The target is putative ubiquitin-conjugating enzyme E2 N-like: MAELPHRIIKETQRLLAEPVPGIKAEPDESNARYFHVVIAGESKDSPFEGGTFKRELLLAEEYPMAAPKVRFMTKIYHPNVDKLERISLDILKDKWSPALQIRTVLLSIQALLNAPNPDDPLANDVVEQWKTNEAQAIETARAWTRLYAMNSI

The starting design is a 94-residue minibinder: SEEEARRLAEEFLRAVEIMAKIAARLEEATGSREAASEMLREEVEDLVEDYAENPELKELVLEALEKEPEFKNERERELYEQGVEEAKEFFERQ

Predicted structure:
Amino acid sequence: MAELPHRIIKETQRLLAEPVPGIKAEPDESNARYFHVVIAGESKDSPFEGGTFKRELLLAEEYPMAAPKVRFMTKIYHPNVDKLERISLDILKDKWSPALQIRTVLLSIQALLNAPNPDDPLANDVVEQWKTNEAQAIETARAWTRLYAMNSI
Amino acid sequence: SEEEARRLAEEFLRAVEIMAKIAARLEEATGSREAASEMLREEVEDLVEDYAENPELKELVLEALEKEPEFKNERERELYEQGVEEAKEFFERQ
């Protein structure tokens, strides 16, 4: 089997020793290239409060020359999710830089999750709902948090 | 080789650009200019530490950092300029 690059060892140690607040990231016991990531929902006054948003990161053989692959994402009703998804896709595709670390990717996702901004000019069904019927959008977001981000069954 | 060093310098520049854009989003999320600046400073410092061991790379990175990417708004541009100045400072201390 291919040996684990020193860079992955270093980044994993850094993540465990200096975790990003609100994010739990741990390597899988059986596969050191596979990460279980949980991003906590915003507390107090947030429709995402109490939710945990799970992601799975896989570091391909070419990492860090290739971006991490993201698998399984807890659904969220969020006005910037499409923008968050595009940023993640850009970083994972032709915008990736081998100088970026897993921690930097997680920080970008966290920042967008915690900054709902319905005034973004991008067309988006969630954004339109948030701007035209905020109370209903928040109720939907809270319902999705309960349905998708707290469902342990 | 010089070709490899130039490629690594371009990777560095792209990372600083992306970090500045992330910092701008953090500022929007928190309403805190100080938190965004500190995040950017910390990320740039870590980046420079990884790159500073190659003296040939240092010179190429400093040269490449004078280029200006396109930005969505003035705040992203300001944060990028902060990142550039901090990178230059950190390289000089290495």
């Amino acid at each position: 089997m291919a040996e684990l690059p020193h860079r992955i060892i270093k980044e994993t140690q850094r993540l465990l020793a200096e975790p990003v607040p609100g994010i739990k990231a741990e390597p899988d016991e059986s596969n050191a290239r596979y990460f279980h990531v949980v991003i906590a929902g915003e507390s107090k006054d947030s429709p995402f409060e109490g939710g945990t948003f799970k992601r799975e990161l896989l570091l391909a053989e070419e990492y860090p020359m290739a971006a991490p692959k993201v698998r399984f994402m807890t659904k969220i009703y969020h006005p910037n999710v499409d923008k968050l998804e595009r940023i993640s896709l850009d970083i994972l595709k032709d915008k990736w830089s081998p100088a970026l670390q897993i921690r930097t990717v997680l920080l970008s996702i966290q920042a967008l999750l915690n900054a709902p901004n319905p005034d973004d000019p991008l067309a988006n069904d969630v954004v339109e709902q948030w701007k035209t019927n905020e109370a209903q959008a928040i109720e939907t977001a809270r319902a999705w948090t309960r349905l998708y981000a707290m469902n342990s069954i | 080789s010089e070709e490899e060093a130039r490629r690594l310098a371009e990777e560095f520049l792209r990372a600083v650009e992306i970090m500045a854009k992330i910092a701008a989003r953090l500022e929007e999320a928190t309403g805190s200019r100080e938190a965004a600046s500190e995040m950017l400073r910390e990320e740039v410092e870590d980046l420079v530490e990884d790159y500073a061991e190659n003296p040939e790379l240092k010179e190429l990175v400093l040269e490449a950092l004078e280029k200006e990417p396109e930005f969505k708004n003035e705040r992203e541009r300001e944060l990028y300029e902060q990142g550039v100045e901090e990178a230059k400072e950190f390289f000089e201390r290495q």

The site centres on a target loop, Lys95 to Gln101, and the helix that follows it. Binder helix 1 runs along this stretch, laying nonpolar side chains against target Ala99, Leu100 and Leu107. Binder helix 2 presents acidic side chains to target Lys10 and Arg103. All structures and changes in binding described here come from computation, not experiment. Each round mutates the template, meaning the best design so far.

## Round 1

What happens when E43A/R93E removes an acid from binder helix 2 and adds one to helix 4? Predicted affinity decreases. Binder Glu43 forms a salt bridge with target Arg103, hydrogen-bonds to target Thr104 and rests against target Leu107, and alanine does none of this. Position 93 has no lasting contact in either form, so losing Glu43 is the likelier cause. The starting design remains the template.

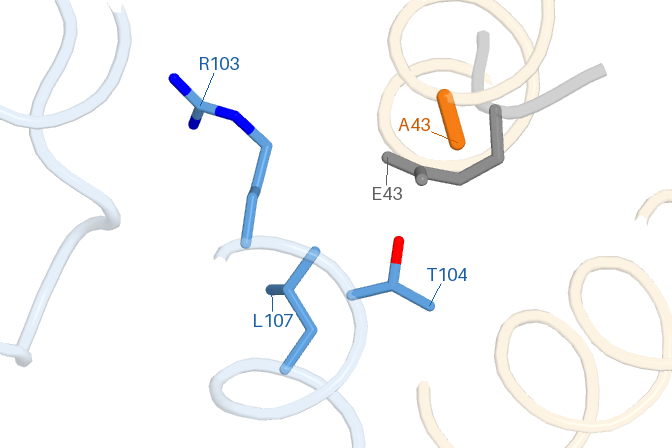
E43A beside target Arg103, Thr104 and Leu107, with the old side chain gray, the new one orange and target residues blue. Throughout, dashed lines are the polar contacts of just the one model drawn; some don't hold up in repeat predictions, and the text doesn't count them.

## Round 2

How does the design fare with A15D/E43A? The pair is predicted to be very harmful and is dropped. The variant cannot be placed reliably on the target, so only the old contacts offer clues. Besides removing Glu43, it puts a charge where binder Ala15 nestles against target Ala99 and Leu100, probably a costly place to bury a carboxylate.

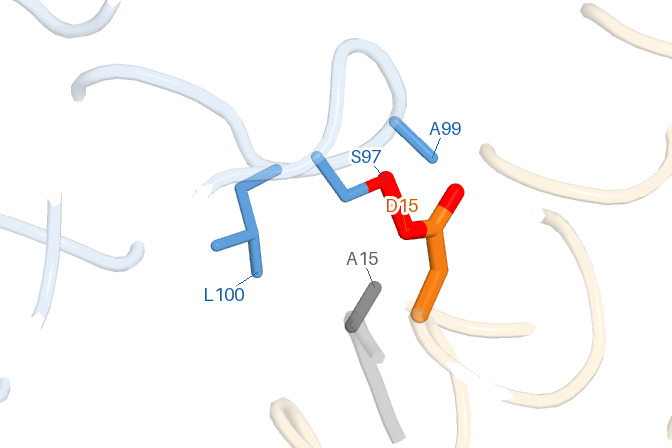
A15D with target Ser97, Ala99 and Leu100.

## Round 3

What does R14Q/I22H do in binder helix 1? Predicted affinity decreases sharply, leaving no trustworthy model of the complex, and the template stays. Binder Arg14 ordinarily hydrogen-bonds to the backbone of target Asp94, while binder Ile22 lies against target Leu107 and Ser108. A polar histidine ring may fit that spot poorly, but this round cannot separate the two mutations.

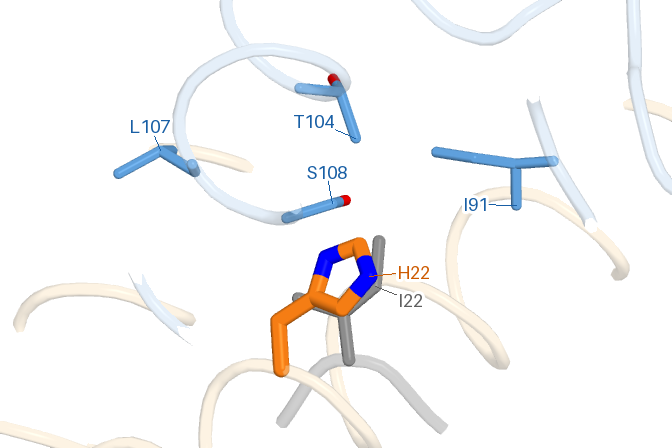
I22H among target Ile91, Thr104, Leu107 and Ser108.

## Round 4

Does M19H/E53D make a difference? It is predicted to be harmless, but brings no gain and is not kept. Binder position 19 trades methionine's contact with target Leu100 for a histidine hydrogen bond to target Thr104, and the two may roughly balance. Binder position 53, in helix 2, holds no regular contact with either acid.

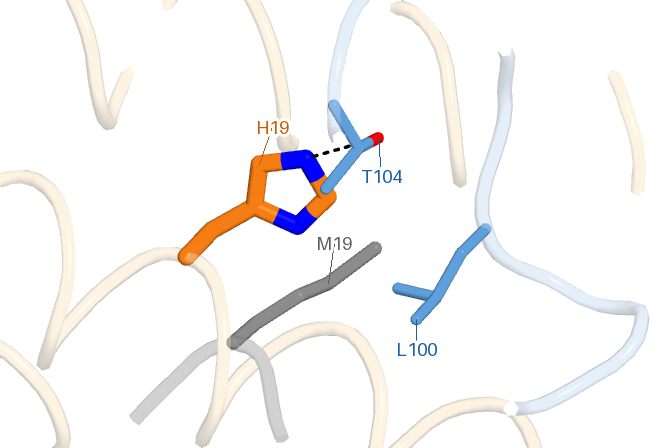
M19H next to target Leu100 and Thr104.

## Round 5

What follows from A29R/P55V, in binder helices 1 and 3? The prediction is a decrease in affinity, so neither is retained. Binder Ala29 touches target Asn114 and Ala115, whereas arginine keeps Asn114 and adds a salt bridge to target Glu42. Position 55 does not engage the target. The contacts leave the decline unexplained, a reminder that a new salt bridge guarantees nothing.

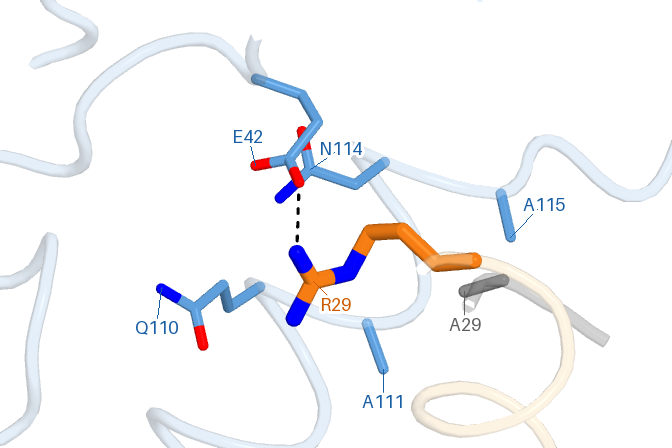
A29R with target Glu42, Asn114 and Ala115.

## Round 6

How does the binder respond when R14V/R25A replaces two helix 1 arginines? Predicted affinity holds steady, and the template is unchanged. Binder Val14 still meets target Lys95 and Ser97 but lacks the hydrogen bond to target Asp94. Binder Ala25 only grazes target Ala111, where arginine covers both Ala111 and Leu112. Neither arginine seems essential in this template.

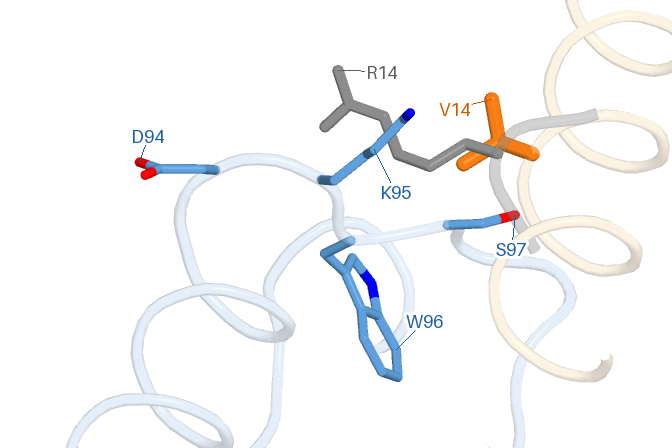
R14V beside target Asp94, Lys95, Trp96 and Ser97.

## Round 7

What about A52S alone? Predicted affinity is essentially unchanged, and the mutation is left behind. Neither alanine nor serine at this helix 2 position keeps in contact with the target, so the added hydroxyl presumably has little to offer the interface.

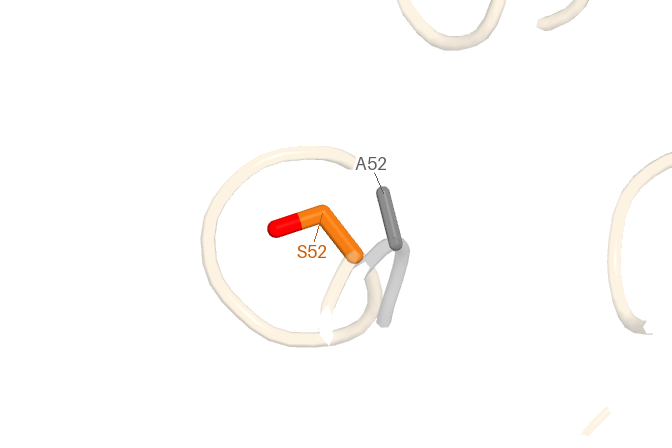
A52S, with no target residue near enough to draw.

## Round 8

Where do two conservative swaps, M19I/E43D, lead? Together they are predicted to be harmful and are discarded. Binder Asp43 retains the salt bridge to target Arg103 but, one carbon shorter, loses target Thr104 and Leu107. Binder Ile19 gives up target Leu100 and only brushes Thr104. Reach may matter as well as charge at position 43, though either mutation could contribute.

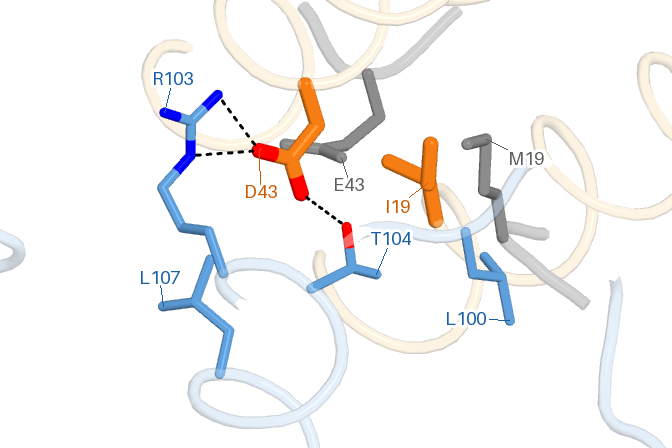
E43D and M19I with target Leu100, Arg103, Thr104 and Leu107.

## Round 9

What if I22T/D46S places a hydroxyl on each of the first two helices? Predicted affinity increases, and this variant becomes the template. Binder Thr22, branched like isoleucine, still fits against target Leu107 and Ser108 and adds a hydrogen bond to that serine. Binder position 46 exchanges a salt bridge with target Arg103 for a hydrogen bond to target Gln101, while binder Glu43 gains a salt bridge to target Arg14. Either mutation, or both, could supply the benefit.

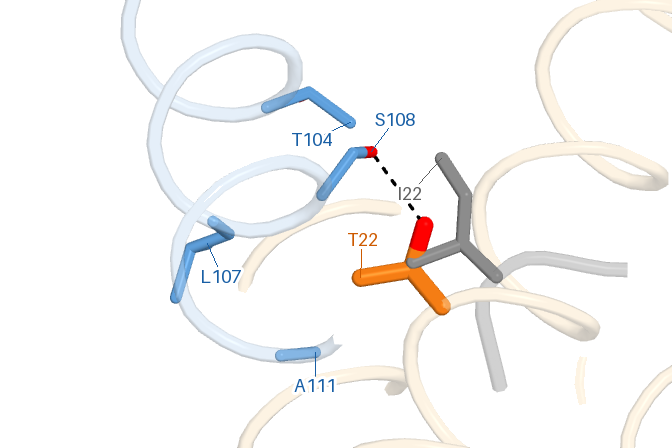
I22T with target Thr104, Leu107, Ser108 and Ala111.

## Round 10

How does the new template take E43D/D50T? Predicted affinity decreases steeply, and the pair is rejected. No dependable bound arrangement emerges. In the template, binder Glu43 pairs with target Arg14 and Arg103, and binder Asp50 with target Lys10 and Gln101. Shortening one acid and removing the other plausibly loosens helix 2 at two points.

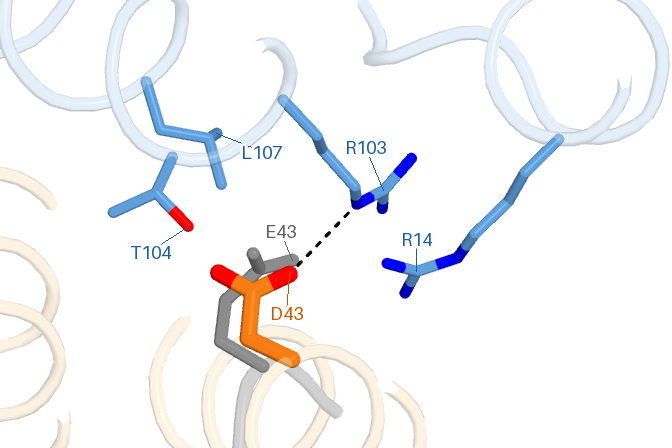
E43D beside target Arg14, Arg103, Thr104 and Leu107.

## Round 11

What comes of adding two leucines with A29L/K72L? They are predicted to be harmful, so the template stands. Binder Leu29 extends alanine's contact with target Asn114 to Ala111 and Ala115, but binder Arg25 loses its hydrogen bond to the target Ala115 backbone. Replacing Lys72, in a binder loop, also removes a salt bridge to target Asp120. These polar losses may outweigh the extra packing.

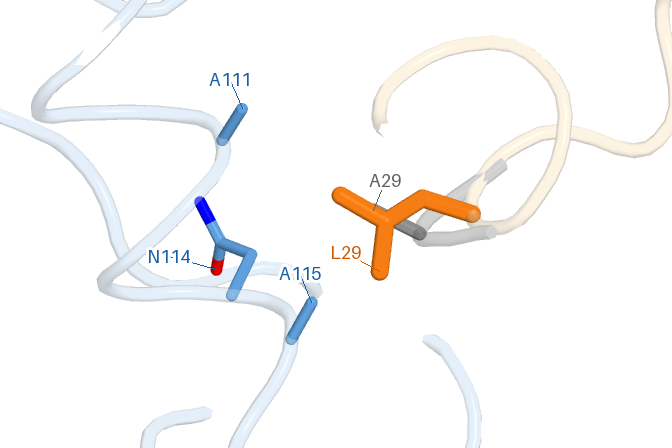
A29L against target Ala111, Asn114 and Ala115.

## Round 12

Which way does T22N/K72T move the design? It brings a large decrease in predicted affinity and is not adopted. Binder Asn22 keeps threonine's partners, including the hydrogen bond to target Ser108. As in round 11, binder position 72 loses target Asp120 and binder Arg25 loses its bond to target Ala115. Asparagine's shape may fit less well, but the contacts do not explain so large a drop.

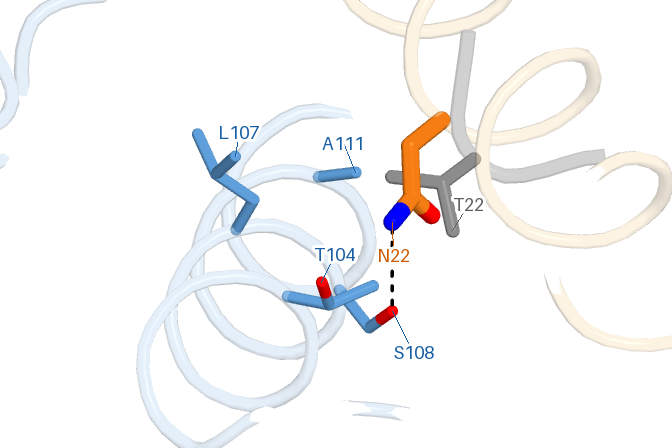
T22N with target Thr104, Leu107, Ser108 and Ala111.

## Round 13

What is the effect of E11R/A29M, at widely spaced points on helix 1? It is predicted to be severely harmful and is set aside, with the binder's placement left uncertain. In the template, binder Glu11 sits at target Ser97 and Pro98, and binder Ala29 at target Asn114. Reversed charge at the first or added bulk at the second could unseat the helix.

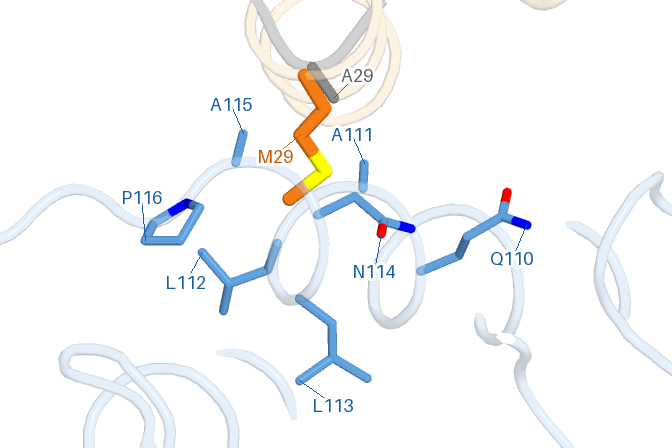
A29M, laid onto the earlier design's pose, near target Ala111, Asn114 and Ala115.

## Round 14

How does R25I/E42Q, which removes two charges, turn out? Predicted affinity decreases, and the template carries on. Binder Arg25 spans target Ala111, Leu112 and Ala115 and bonds to the Ala115 backbone, while isoleucine reaches only Ala111. Binder position 42 loses its faint contact with target Arg14 and Arg103, and binder Glu43 loses its bridge to target Arg14. Since round 6 tolerates alanine at 25, weaker charge pairing along helix 2 may share the blame.

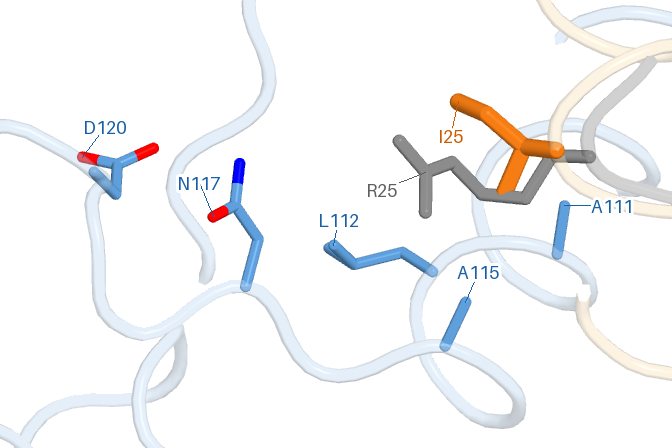
R25I with target Ala111, Leu112, Ala115, Asn117 and Asp120.

## Round 15

What does E11H do by itself? It is predicted to be helpful and joins the template. Binder His11 makes the same backbone hydrogen bond to target Ser97 and the same contact with target Pro98 as glutamate, so the contacts alone give no reason. Perhaps a largely neutral ring suits the proline surface better than a charged side chain does.

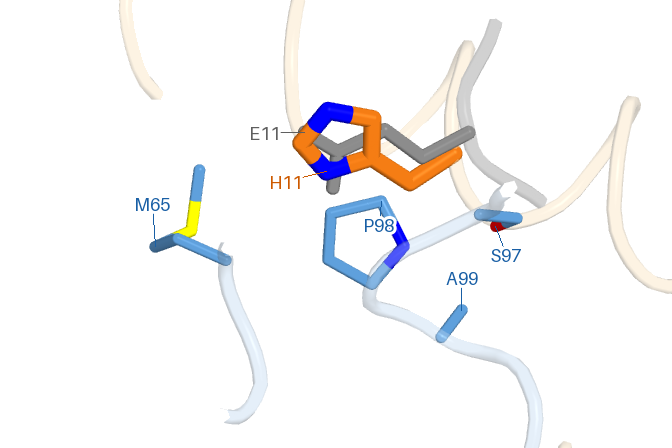
E11H beside target Met65, Ser97, Pro98 and Ala99.

## Round 16

And if H11I/D50W makes two positions more hydrophobic? Predicted affinity decreases, so His11 and Asp50 stay. Binder Ile11 preserves histidine's contacts and adds target Ala99. Binder Trp50 leans on target Arg7, Lys10 and Gln101, but forfeits aspartate's salt bridge to Lys10 and hydrogen bond to Gln101. A large ring is probably a poor substitute for an acid on this positively charged patch.

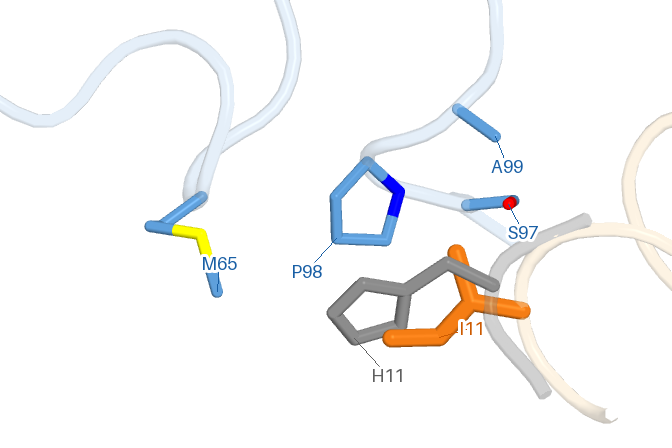
H11I with target Met65, Ser97, Pro98 and Ala99.

## Round 17

What results from R14Q/E28L in helix 1? Predicted affinity increases, and both mutations enter the template. The direct contacts hardly explain it: binder Gln14 only skims target Trp96 and Ser97, and binder Leu28 touches target Ala115 less than glutamate does. Binder Arg25 does gain contact with target Asn117, which may contribute. R14Q also appears in round 3, casting suspicion on I22H there, although the templates differ.

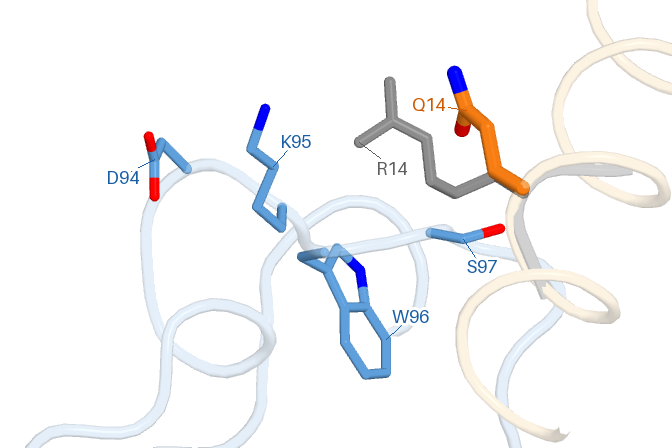
R14Q near target Asp94, Lys95, Trp96 and Ser97.

## Round 18

How does the single mutation E43T fare? It is predicted to be strongly harmful and is not carried forward. Binder Thr43 still touches target Thr104, but loses the hydrogen bond to it, the salt bridges to target Arg14 and Arg103, and the contact with target Leu107. With no second mutation involved, this is the clearest evidence that the position needs glutamate, probably for both charge and length.

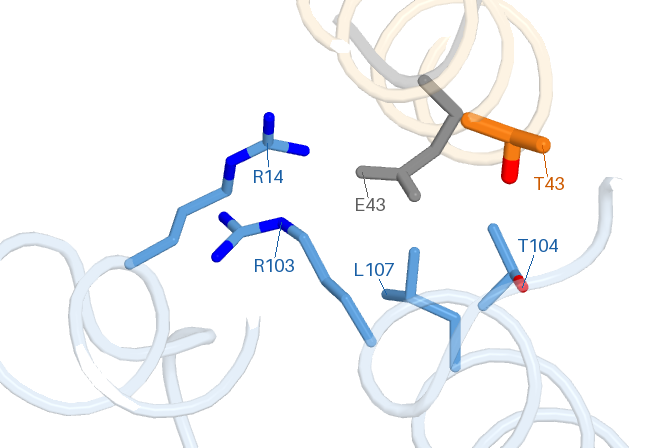
E43T among target Arg14, Arg103, Thr104 and Leu107.

## What the target wants

The best design comes from round 17, carries E11H/R14Q/I22T/E28L/D46S and has far higher predicted affinity than the start: SEEEARRLAEHFLQAVEIMAKTAARLELATGSREAASEMLREEVESLVEDYAENPELKELVLEALEKEPEFKNERERELYEQGVEEAKEFFERQ

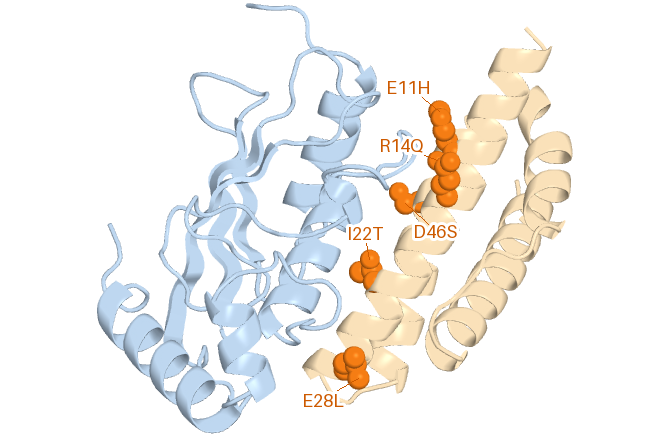
The final complex, with the target pale blue, the binder pale orange and side chains that differ from the start as orange spheres.

The predictions favor an acidic face on binder helix 2. Glu43 is its best-supported anchor, reaching target Arg14, Arg103, Thr104 and Leu107. Around it, binder Glu42 pairs with target Arg103, binder Asp50 and Glu53 pair with target Lys10, and the small, polar binder Ser46 hydrogen-bonds to target Arg14 and Gln101.

Beside this charged patch, the modelled interface is nonpolar: binder Ala15, Ile18, Met39, Leu47 and Tyr51 together cover target Ile91, Ala99, Leu100 and Leu107. Along binder helix 1, the predictions favor histidine at 11 against target Pro98, a compact threonine at 22 bonding to target Ser108, and alanine at 29. Binder Arg25 reaches the target loop at Ala115, while binder position 14 appears tolerant.

The predictions argue most clearly against shortening or neutralizing binder Glu43. They also disfavor a charge at binder position 15, histidine or asparagine at 22, bulk at 29, and the loss of Asp50 or Lys72, though these warnings rest on paired mutations and are less certain.